Substitutions in a minibinder against an Agrobacterium rubi hydrolase

The target is this hydrolase sequence, which may be one domain of the protein: MTSKIIFIDIDGVLFPVKDHVTPGNAVLLAERQSGFLDGLRFKPEAVALVVKLAELSGAKLVLSSNWRRIWGSDADGLMRKLVAEGLPAELWHVDWYLPVLGLKPRKFDEIADWIGDHSPCRALIIDDDPILRGKIQNIGIVVTDEYHGFGFQDYRAACEYFGIEVSA

The starting design is a 77-residue minibinder: SPEEEDVEQFIRDVIDIIITYSIKILEALAESPANGGGEDDRLNAAHEVFELSKQARYEILRAFFRLVLNLKRRAQQ

This is the structural model for those sequences.
């Protein structure tokens, strides 16, 4: 059985711009006291849809977010944050913490390296960057609206990619 | 007035954000090989510019919410 993988972003996907303006997040983002990232709350609806997608597809999650650059070598801390937001640890691939290739965003190269190390796999990228669509062939991509994040139409497209029927 | 100072600080913050990220974007484009990069290098540079632009937009939004919160606090005094 070919492994199924979801490369999942945070900003514009699980933590979209609309959620910057919730009362709790807006205060934290405005003040940015030490530790404020731990208090930020992701969009619950987006998280719930990703969890359901992972459960129905059997796909494992791999983090492609630039939050990896903020947390650096503290992968355990970031995993605790992801679990606290409602993404249980068992949904994540054992190699969930996609290695960064330097200080600059190289997301396509980082994903390609991961796939090369874990072939064969069937992979889907969920990201708000439309430029990834132009670079990636033979891999599925769902491009989210960065303001609303991962929504029901994105979930339907992701389910379709994995051959999962979702009622109209 | 204190409210005018808050607005002035917001304007300075936005200008600083624009300058900071414009420099980062220009640096990202300048590091792309002129004759040695392939399609992948151009797409990686475009992706980096997209991410820098997104970071700039988020910083501007955060500056705006700081202004709103400060103005609300003054109105409640």
């Amino acid at each position: 059985m070919t492994s199924k993988i979801i490369f999942i972003d945070i900003d514009g996907v699980l933590f979209p711009v609309k959620d910057h303006v919730t009362p709790g997040n807006a205060v934290l983002l405005a003040e940015r006291q030490s530790g404020f990232l731990d208090g930020l709350r992701f969009k619950p609806e987006a998280v719930a849809l990703v969890v359901k997608l992972a459960e129905l597809s059997g796909a494992k999650l791999v983090l492609s977010s630039n939050w990896r650059r903020i947390w650096g070598s503290d992968a355990d801390g970031l995993m605790r944050k992801l679990v606290a937001e409602g993404l249980p640890a068992e949904l994540w691939h054992v190699d969930w913490y996609l290695p960064v290739l330097g200080l600059k965003p190289r997301k396509f190269d980082e994903i390609a390296d991961w796939i090369g190390d874990h072939s064969p796999c069937r992979a889907l990228i969920i990201d708000d960057d439309p430029i990834l669509r132009g670079k990636i062939q033979n891999i599925g991509i769902v491009v989210t609206d960065e303001y609303h994040g991962f929504g029901f139409q994105d979930y339907r497209a992701a389910c379709e990619y994995f051959g999962i029927e979702v009622s109209a | 007035s204190p409210e005018e100072e808050d607005v002035e600080q917001f304007i300075r913050d936005v200008i600083d954000i624009i300058i900071t990220y414009s420099i980062k974007i220009l640096e990202a484009l300048a590091e792309s090989p002129a004759n040695g990069g392939g399609e992948d290098d151009r797409l990686n540079a475009a992706h980096e510019v997209f991410e820098l632009s997104k970071q700039a937009r988020y910083e501007i939004l955060r500056a705006f919410f700081r202004l709103v919160l400060n103005l609300k606090r003054r109105a409640q005094q």

The binder meets the target mainly through its second helix. The early part of that helix lies by the target's K104, P105, R106, I131 and K135. The middle crosses an acidic patch that includes the target's D11, D127, D128, D129 and E146. The far end reaches the target's helical residues H20, V21, V27, L29 and A30, beside R32 in a loop.

All structures and changes in binding here are computed, and none has been observed experimentally. Substitutions are always in the binder, and each variant is built on and compared with the working design, meaning the best one so far.

Variant 1. F50→K is predicted to bind worse. The original ring rests against the target's D128, D129 and P130, and with lysine the model cannot place the binder reliably. A positive charge looks reasonable beside aspartates, but the result suggests that a broad nonpolar surface matters more here.

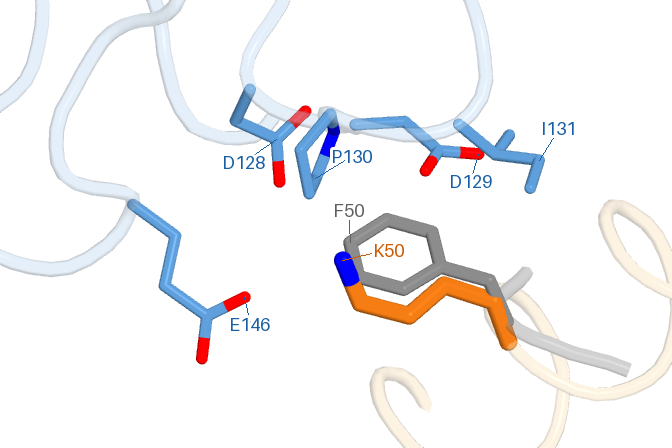
F50→K near the target's D128, D129, P130 and I131, with the old side chain in gray, the new one in orange and target residues in blue. Dashes in these pictures mark polar contacts in a single prediction; the text follows the consensus of the predictions, so the two can differ.

Variant 2. H47→S with Y58→R gives a poorer predicted binder. The binder's H47 fits against the target's P105 and K107 and hydrogen bonds to D129, while its Y58 covers the target's D11, V17 and H20. Serine has much less reach than histidine, and arginine swaps an aromatic ring for a flexible, charged chain. No dependable complex emerges, and either substitution could be responsible.

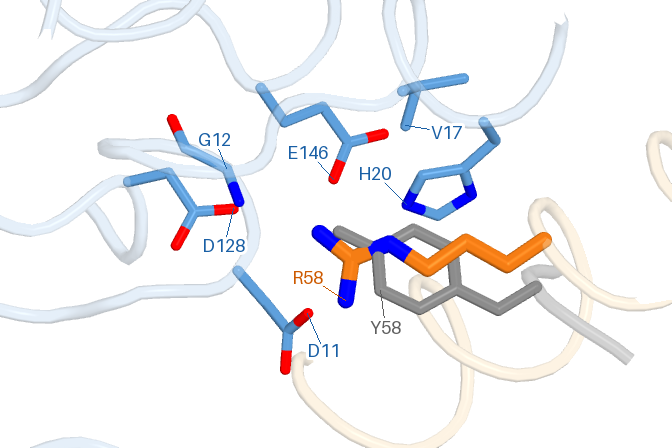
Y58→R with the target's D11, V17, H20 and E146.

Variant 3. K54→I is expected to hurt binding. The lysine lies along the target's D11 and forms a salt bridge with D128. Isoleucine cannot pair with either carboxylate, and the binder's position becomes uncertain. The likely lesson is that this acidic spot needs a positive partner.

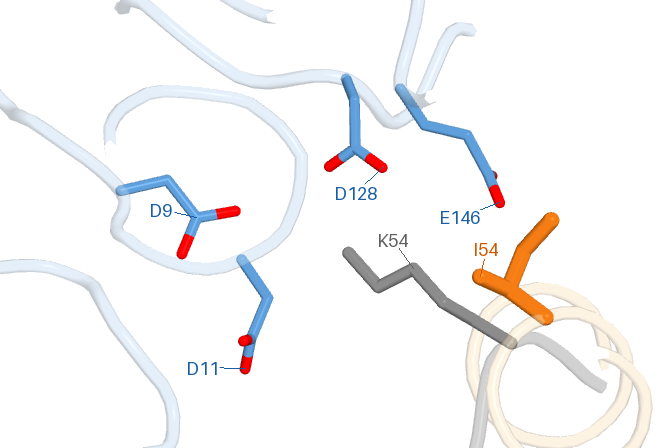
K54→I near the target's D9, D11 and D128, with the variant laid onto the earlier design's pose.

Variant 4. With N44→D and R66→V, the design is predicted to bind worse. The binder's N44 touches the target's R106 and hydrogen bonds to D109, so an aspartate there would replace a hydrogen bond donor with a charge that D109 repels. The binder's R66 contacts the target's A30, which a short valine may struggle to reach. Both explanations are tentative, since the changes come together and the docking is unreliable.

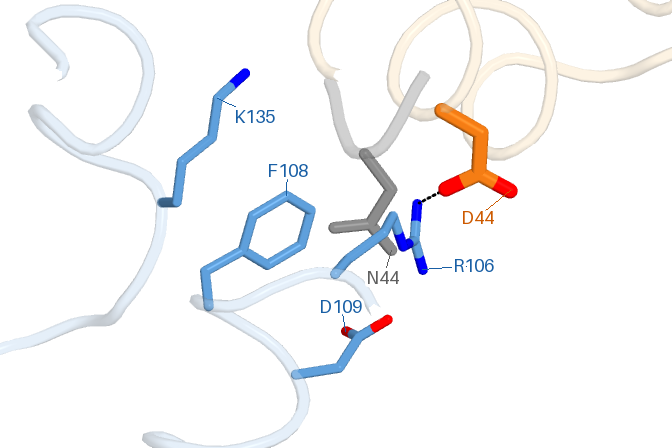
N44→D beside the target's R106, F108 and D109.

Variant 5. The combination L43→E, K54→D, Y58→I and E59→Q is a poorer predicted binder. Beforehand, L43 leans on the target's K135, K54 pairs with its D128, Y58 covers its D11, V17 and H20, and E59 pairs with its R32. The variant has no trustworthy bound arrangement. Aspartate at 54 is a natural suspect because it brings negative charge to an acidic patch, though the effects cannot be separated.

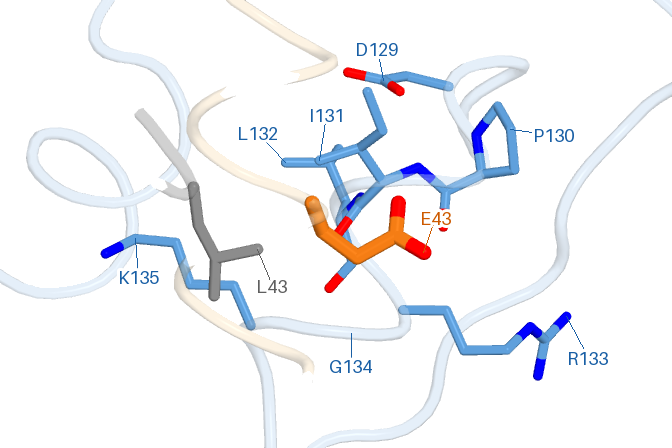
L43→E near the target's I131, L132 and K135, with the variant laid onto the earlier design's pose.

Variant 6. Together, E48→D, K54→F, R57→Y and L61→D are expected to hurt. The binder's K54 and R57 form salt bridges with the target's D128 and E146, and aromatic replacements remove both positive charges. The other substitutions shorten E48, which touches the target's K104, and put an acid where L61 meets the target's H20. The model finds no convincing placement, and no single change can be blamed.

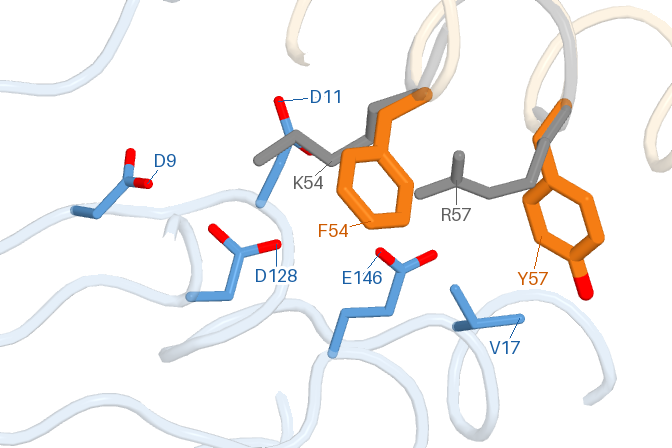
K54→F and R57→Y near the target's D11, D128 and E146, with the variant laid onto the earlier design's pose.

Variant 7. F50→Q makes a poorer predicted binder. The phenylalanine's fit over the target's D128, D129 and P130 gives way to an uncertain complex. Glutamine is neutral, so lysine's charge is probably not the whole explanation for variant 1. Both replacements lack the flat, nonpolar ring.

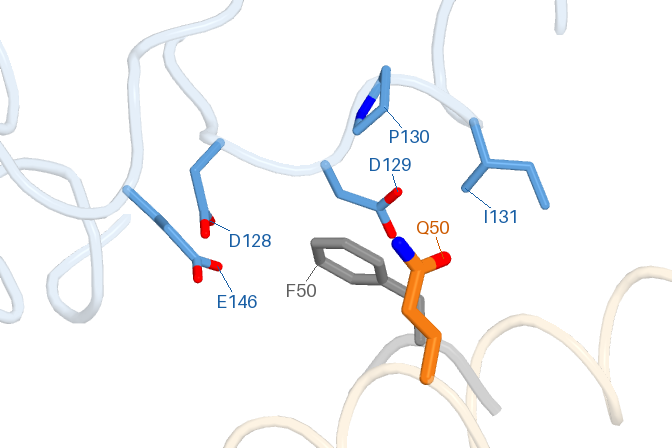
F50→Q with the target's D128, D129, P130 and I131.

Variant 8. H47→Y is predicted to bind worse. Histidine sits against the target's P105 and K107 while hydrogen bonding to D129, and the tyrosine version cannot be docked with confidence. Tyrosine is also a ring that can donate a hydrogen bond, but it is larger and holds its donor farther out. This position seems to need histidine's particular size and geometry.

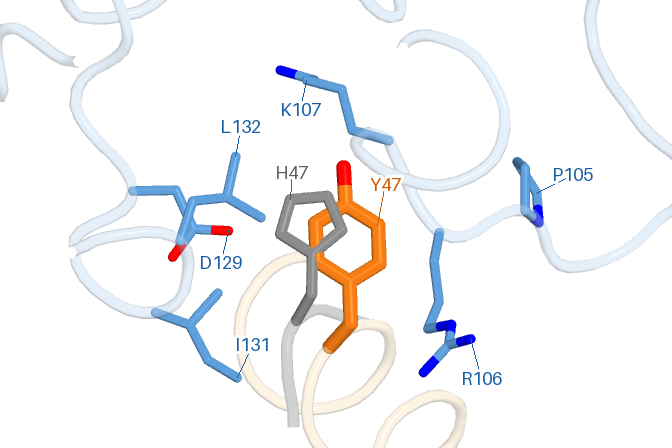
H47→Y among the target's P105, K107 and D129.

Variant 9. F65→L with R66→M is predicted to bind far better and becomes the working design. Position 65 trades contact with the target's V21 for contact with A26. Methionine at 66 keeps the contact with the target's A30, adds one with its E31, and removes a positive charge from near its R32. Elsewhere, the binder's Y58 gains a hydrogen bond to the target's E146, and F50 loses touch with the target's D128. A better fit for leucine and less repulsion are both plausible causes, and this pair cannot distinguish them.

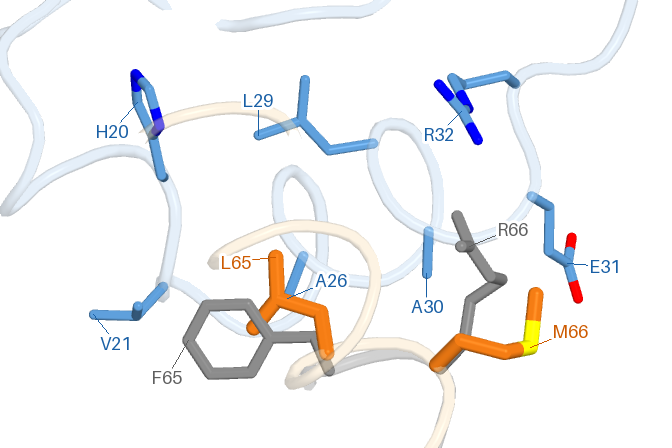
F65→L and R66→M near the target's V21, A26, A30, E31 and R32.

Variant 10. E59→D leaves predicted binding about the same. Glutamate forms a salt bridge with the target's R32, whereas the shorter aspartate only grazes it. That bridge apparently contributes little, at least while an acid remains nearby. The working design keeps E59.

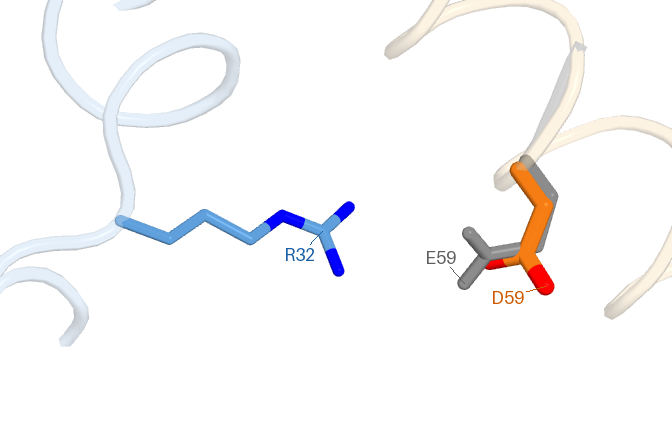
E59→D beside the target's R32.

Variant 11. F50→M is a far poorer predicted binder. In the working design the ring lies over the target's D129 and P130, and methionine yields no reliable complex. Since methionine is itself nonpolar, hydrophobicity alone seems insufficient. With lysine and glutamine also disfavored, the best inference is that this surface suits a rigid, flat ring.

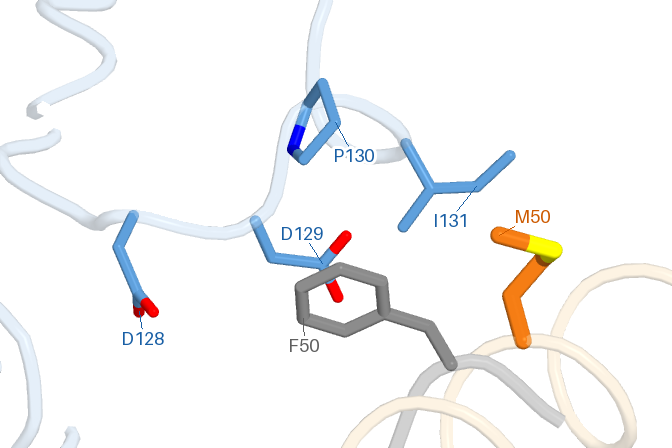
F50→M with the target's D128, D129, P130 and I131.

Variant 12. A design carrying E48→P, E51→R, K54→P and R73→I is predicted to bind far worse. The binder's E48 touches the target's K104 and P105, K54 engages the target's D128 and the backbone of D11, and R73 pairs with the target's E31. The binder's E51 hydrogen bonds to the target's N66 but sits near its D129, so arginine might have eased a repulsion. Any such benefit cannot be seen, because the binder no longer has a credible placement. Prolines in the middle of the binding helix probably disrupt it, though neither is tested alone.

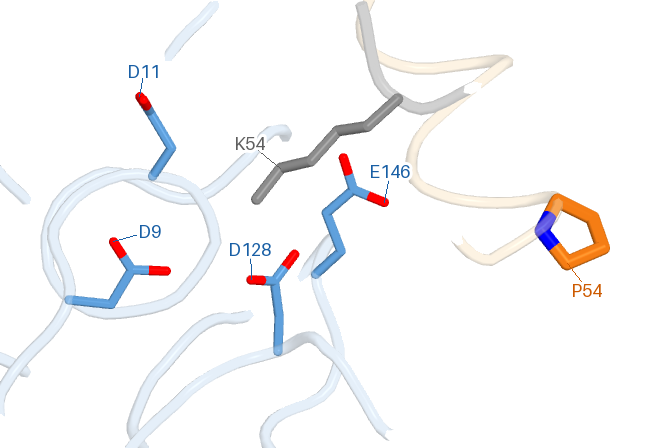
K54→P near the target's D9, D11 and D128, with the variant laid onto the earlier design's pose.

Variant 13. Y58→T is expected to hurt greatly. Tyrosine spans the target's D11, V17, H20 and E146 and hydrogen bonds to E146. Threonine keeps a hydroxyl but is probably too short to cover that surface, and the docking becomes uncertain. A need for the large ring also fits the earlier combinations containing arginine or isoleucine here.

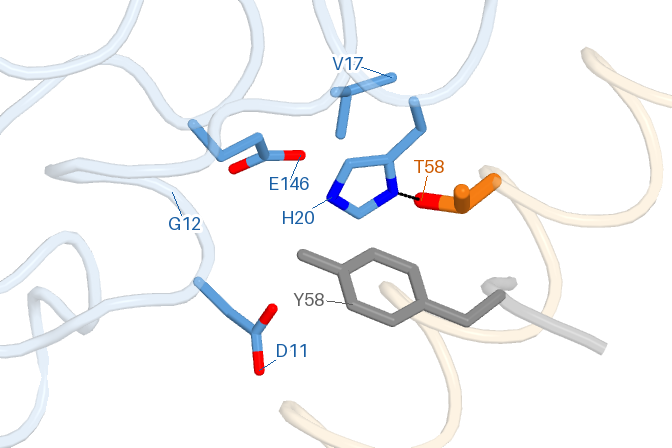
Y58→T among the target's D11, V17, H20 and E146.

Variant 14. R62→H is a better predicted binder and is carried forward. The arginine presses against the target's R32, placing like charges together. Histidine, largely neutral, instead hydrogen bonds to the target's H20 and R32 and rests on its L29, which likely explains the gain. The improvement comes even though the binder's Y58 loses its hydrogen bond to the target's E146 and E59 loses its salt bridge to the target's R32.

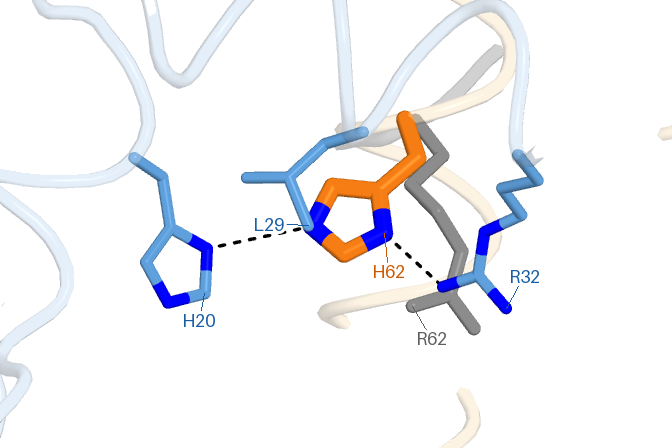
R62→H with the target's H20, L29 and R32.

Variant 15. E48→L, K54→S, L61→M and H62→R together give a far poorer predicted binder. Arginine at 62 undoes the previous gain, giving up the histidine that bonds to the target's H20 and R32. Serine at 54 cannot keep the salt bridge to the target's D128. The other changes alter the side chains meeting the target's K104 and P105 (position 48) and H20 (position 61). The bound arrangement is unresolved, and earlier single substitutions cast most suspicion on 54 and 62.

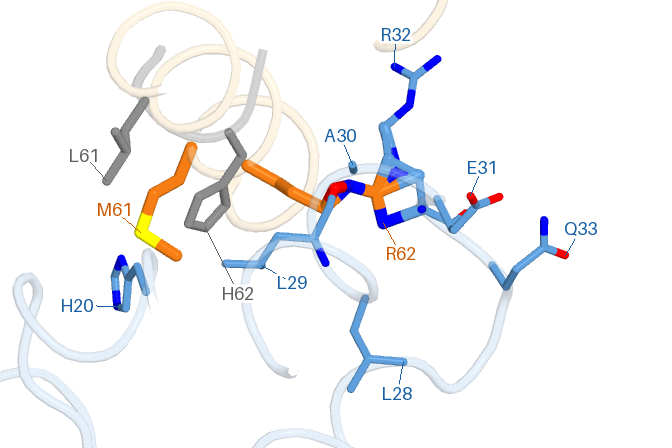
H62→R and L61→M near the target's H20, L29 and R32.

Variant 16. D40→E with K54→L is predicted to bind far worse. The binder's D40 only brushes the target's K135, and glutamate makes no lasting contact. The binder also adopts a different pose, in which L54 meets the target's L37, W67 and I70 in place of lysine's partners D11 and D128. The new nonpolar contacts evidently do not compensate. Losing the lysine is the likelier cause given variant 3, although D40→E is not tested separately.

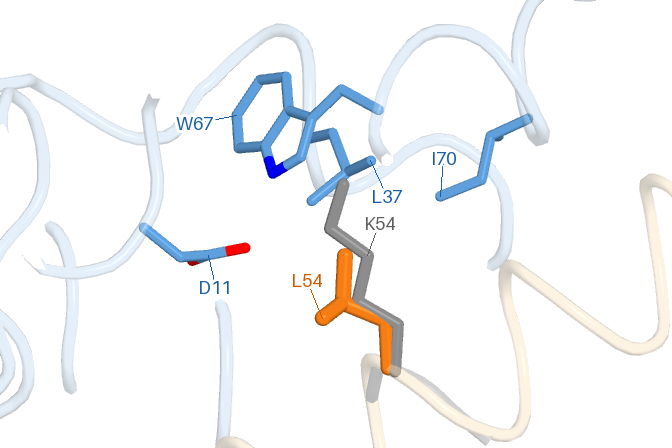
K54→L with the target's D11, L37, W67 and I70, with the old binder laid onto the new pose.

Variant 17. With K24→L, S32→A, P33→V and M66→R, the design is predicted to bind better, and all four are kept. Positions 24, 32 and 33 are in the binder's first helix and have no persistent target contact before or after, so contacts do not explain any part they play. The restored R66 touches the target's A30, as methionine does, and adds a hydrogen bond to its backbone. The binder's Y58 regains its hydrogen bond to the target's E146, and E59 its salt bridge to the target's R32. No single substitution can take the credit, but arginine at 66 is evidently acceptable alongside L65 and H62.

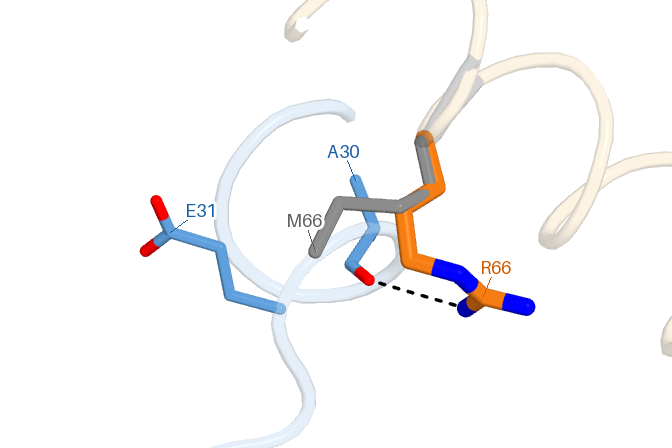
M66→R beside the target's A30 and E31.

Variant 17 is the best design overall. It differs from the start by K24→L, S32→A, P33→V, R62→H and F65→L, has a confidently modelled interface, and is predicted to bind far better than the starting design.

Its sequence is: SPEEEDVEQFIRDVIDIIITYSILILEALAEAVANGGGEDDRLNAAHEVFELSKQARYEILHAFLRLVLNLKRRAQQ

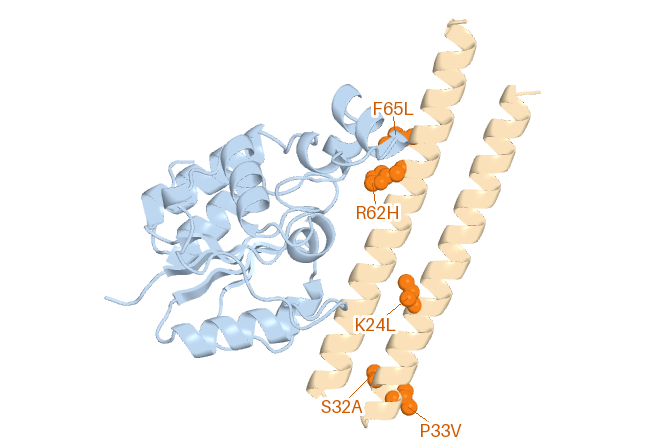
The whole final complex, with the target in pale blue, the binder in pale orange and side chains that differ from the start as orange spheres.

For this target, the predictions favor a continuous helix anchored by binder positions 47, 50, 54 and 58. They favor histidine at 47 to bond with the target's D129, phenylalanine at 50 to cover its P130, lysine at 54 to engage its D11 and D128, and tyrosine at 58 to span its V17, H20 and E146. Farther along, they favor histidine over arginine at 62, facing the target's H20 and R32. Leucine at 65 against the target's A26 and a long side chain at 66 against its A30, either arginine or methionine, also appear in the better designs, though only through combined changes. Position 59 accepts either acid.

The predictions argue against replacing the rings at 50 and 58 with smaller or flexible side chains, enlarging 47, removing the positive charge at 54, or placing an arginine at 62 against the target's R32. Prolines within the binding helix are probably best avoided too.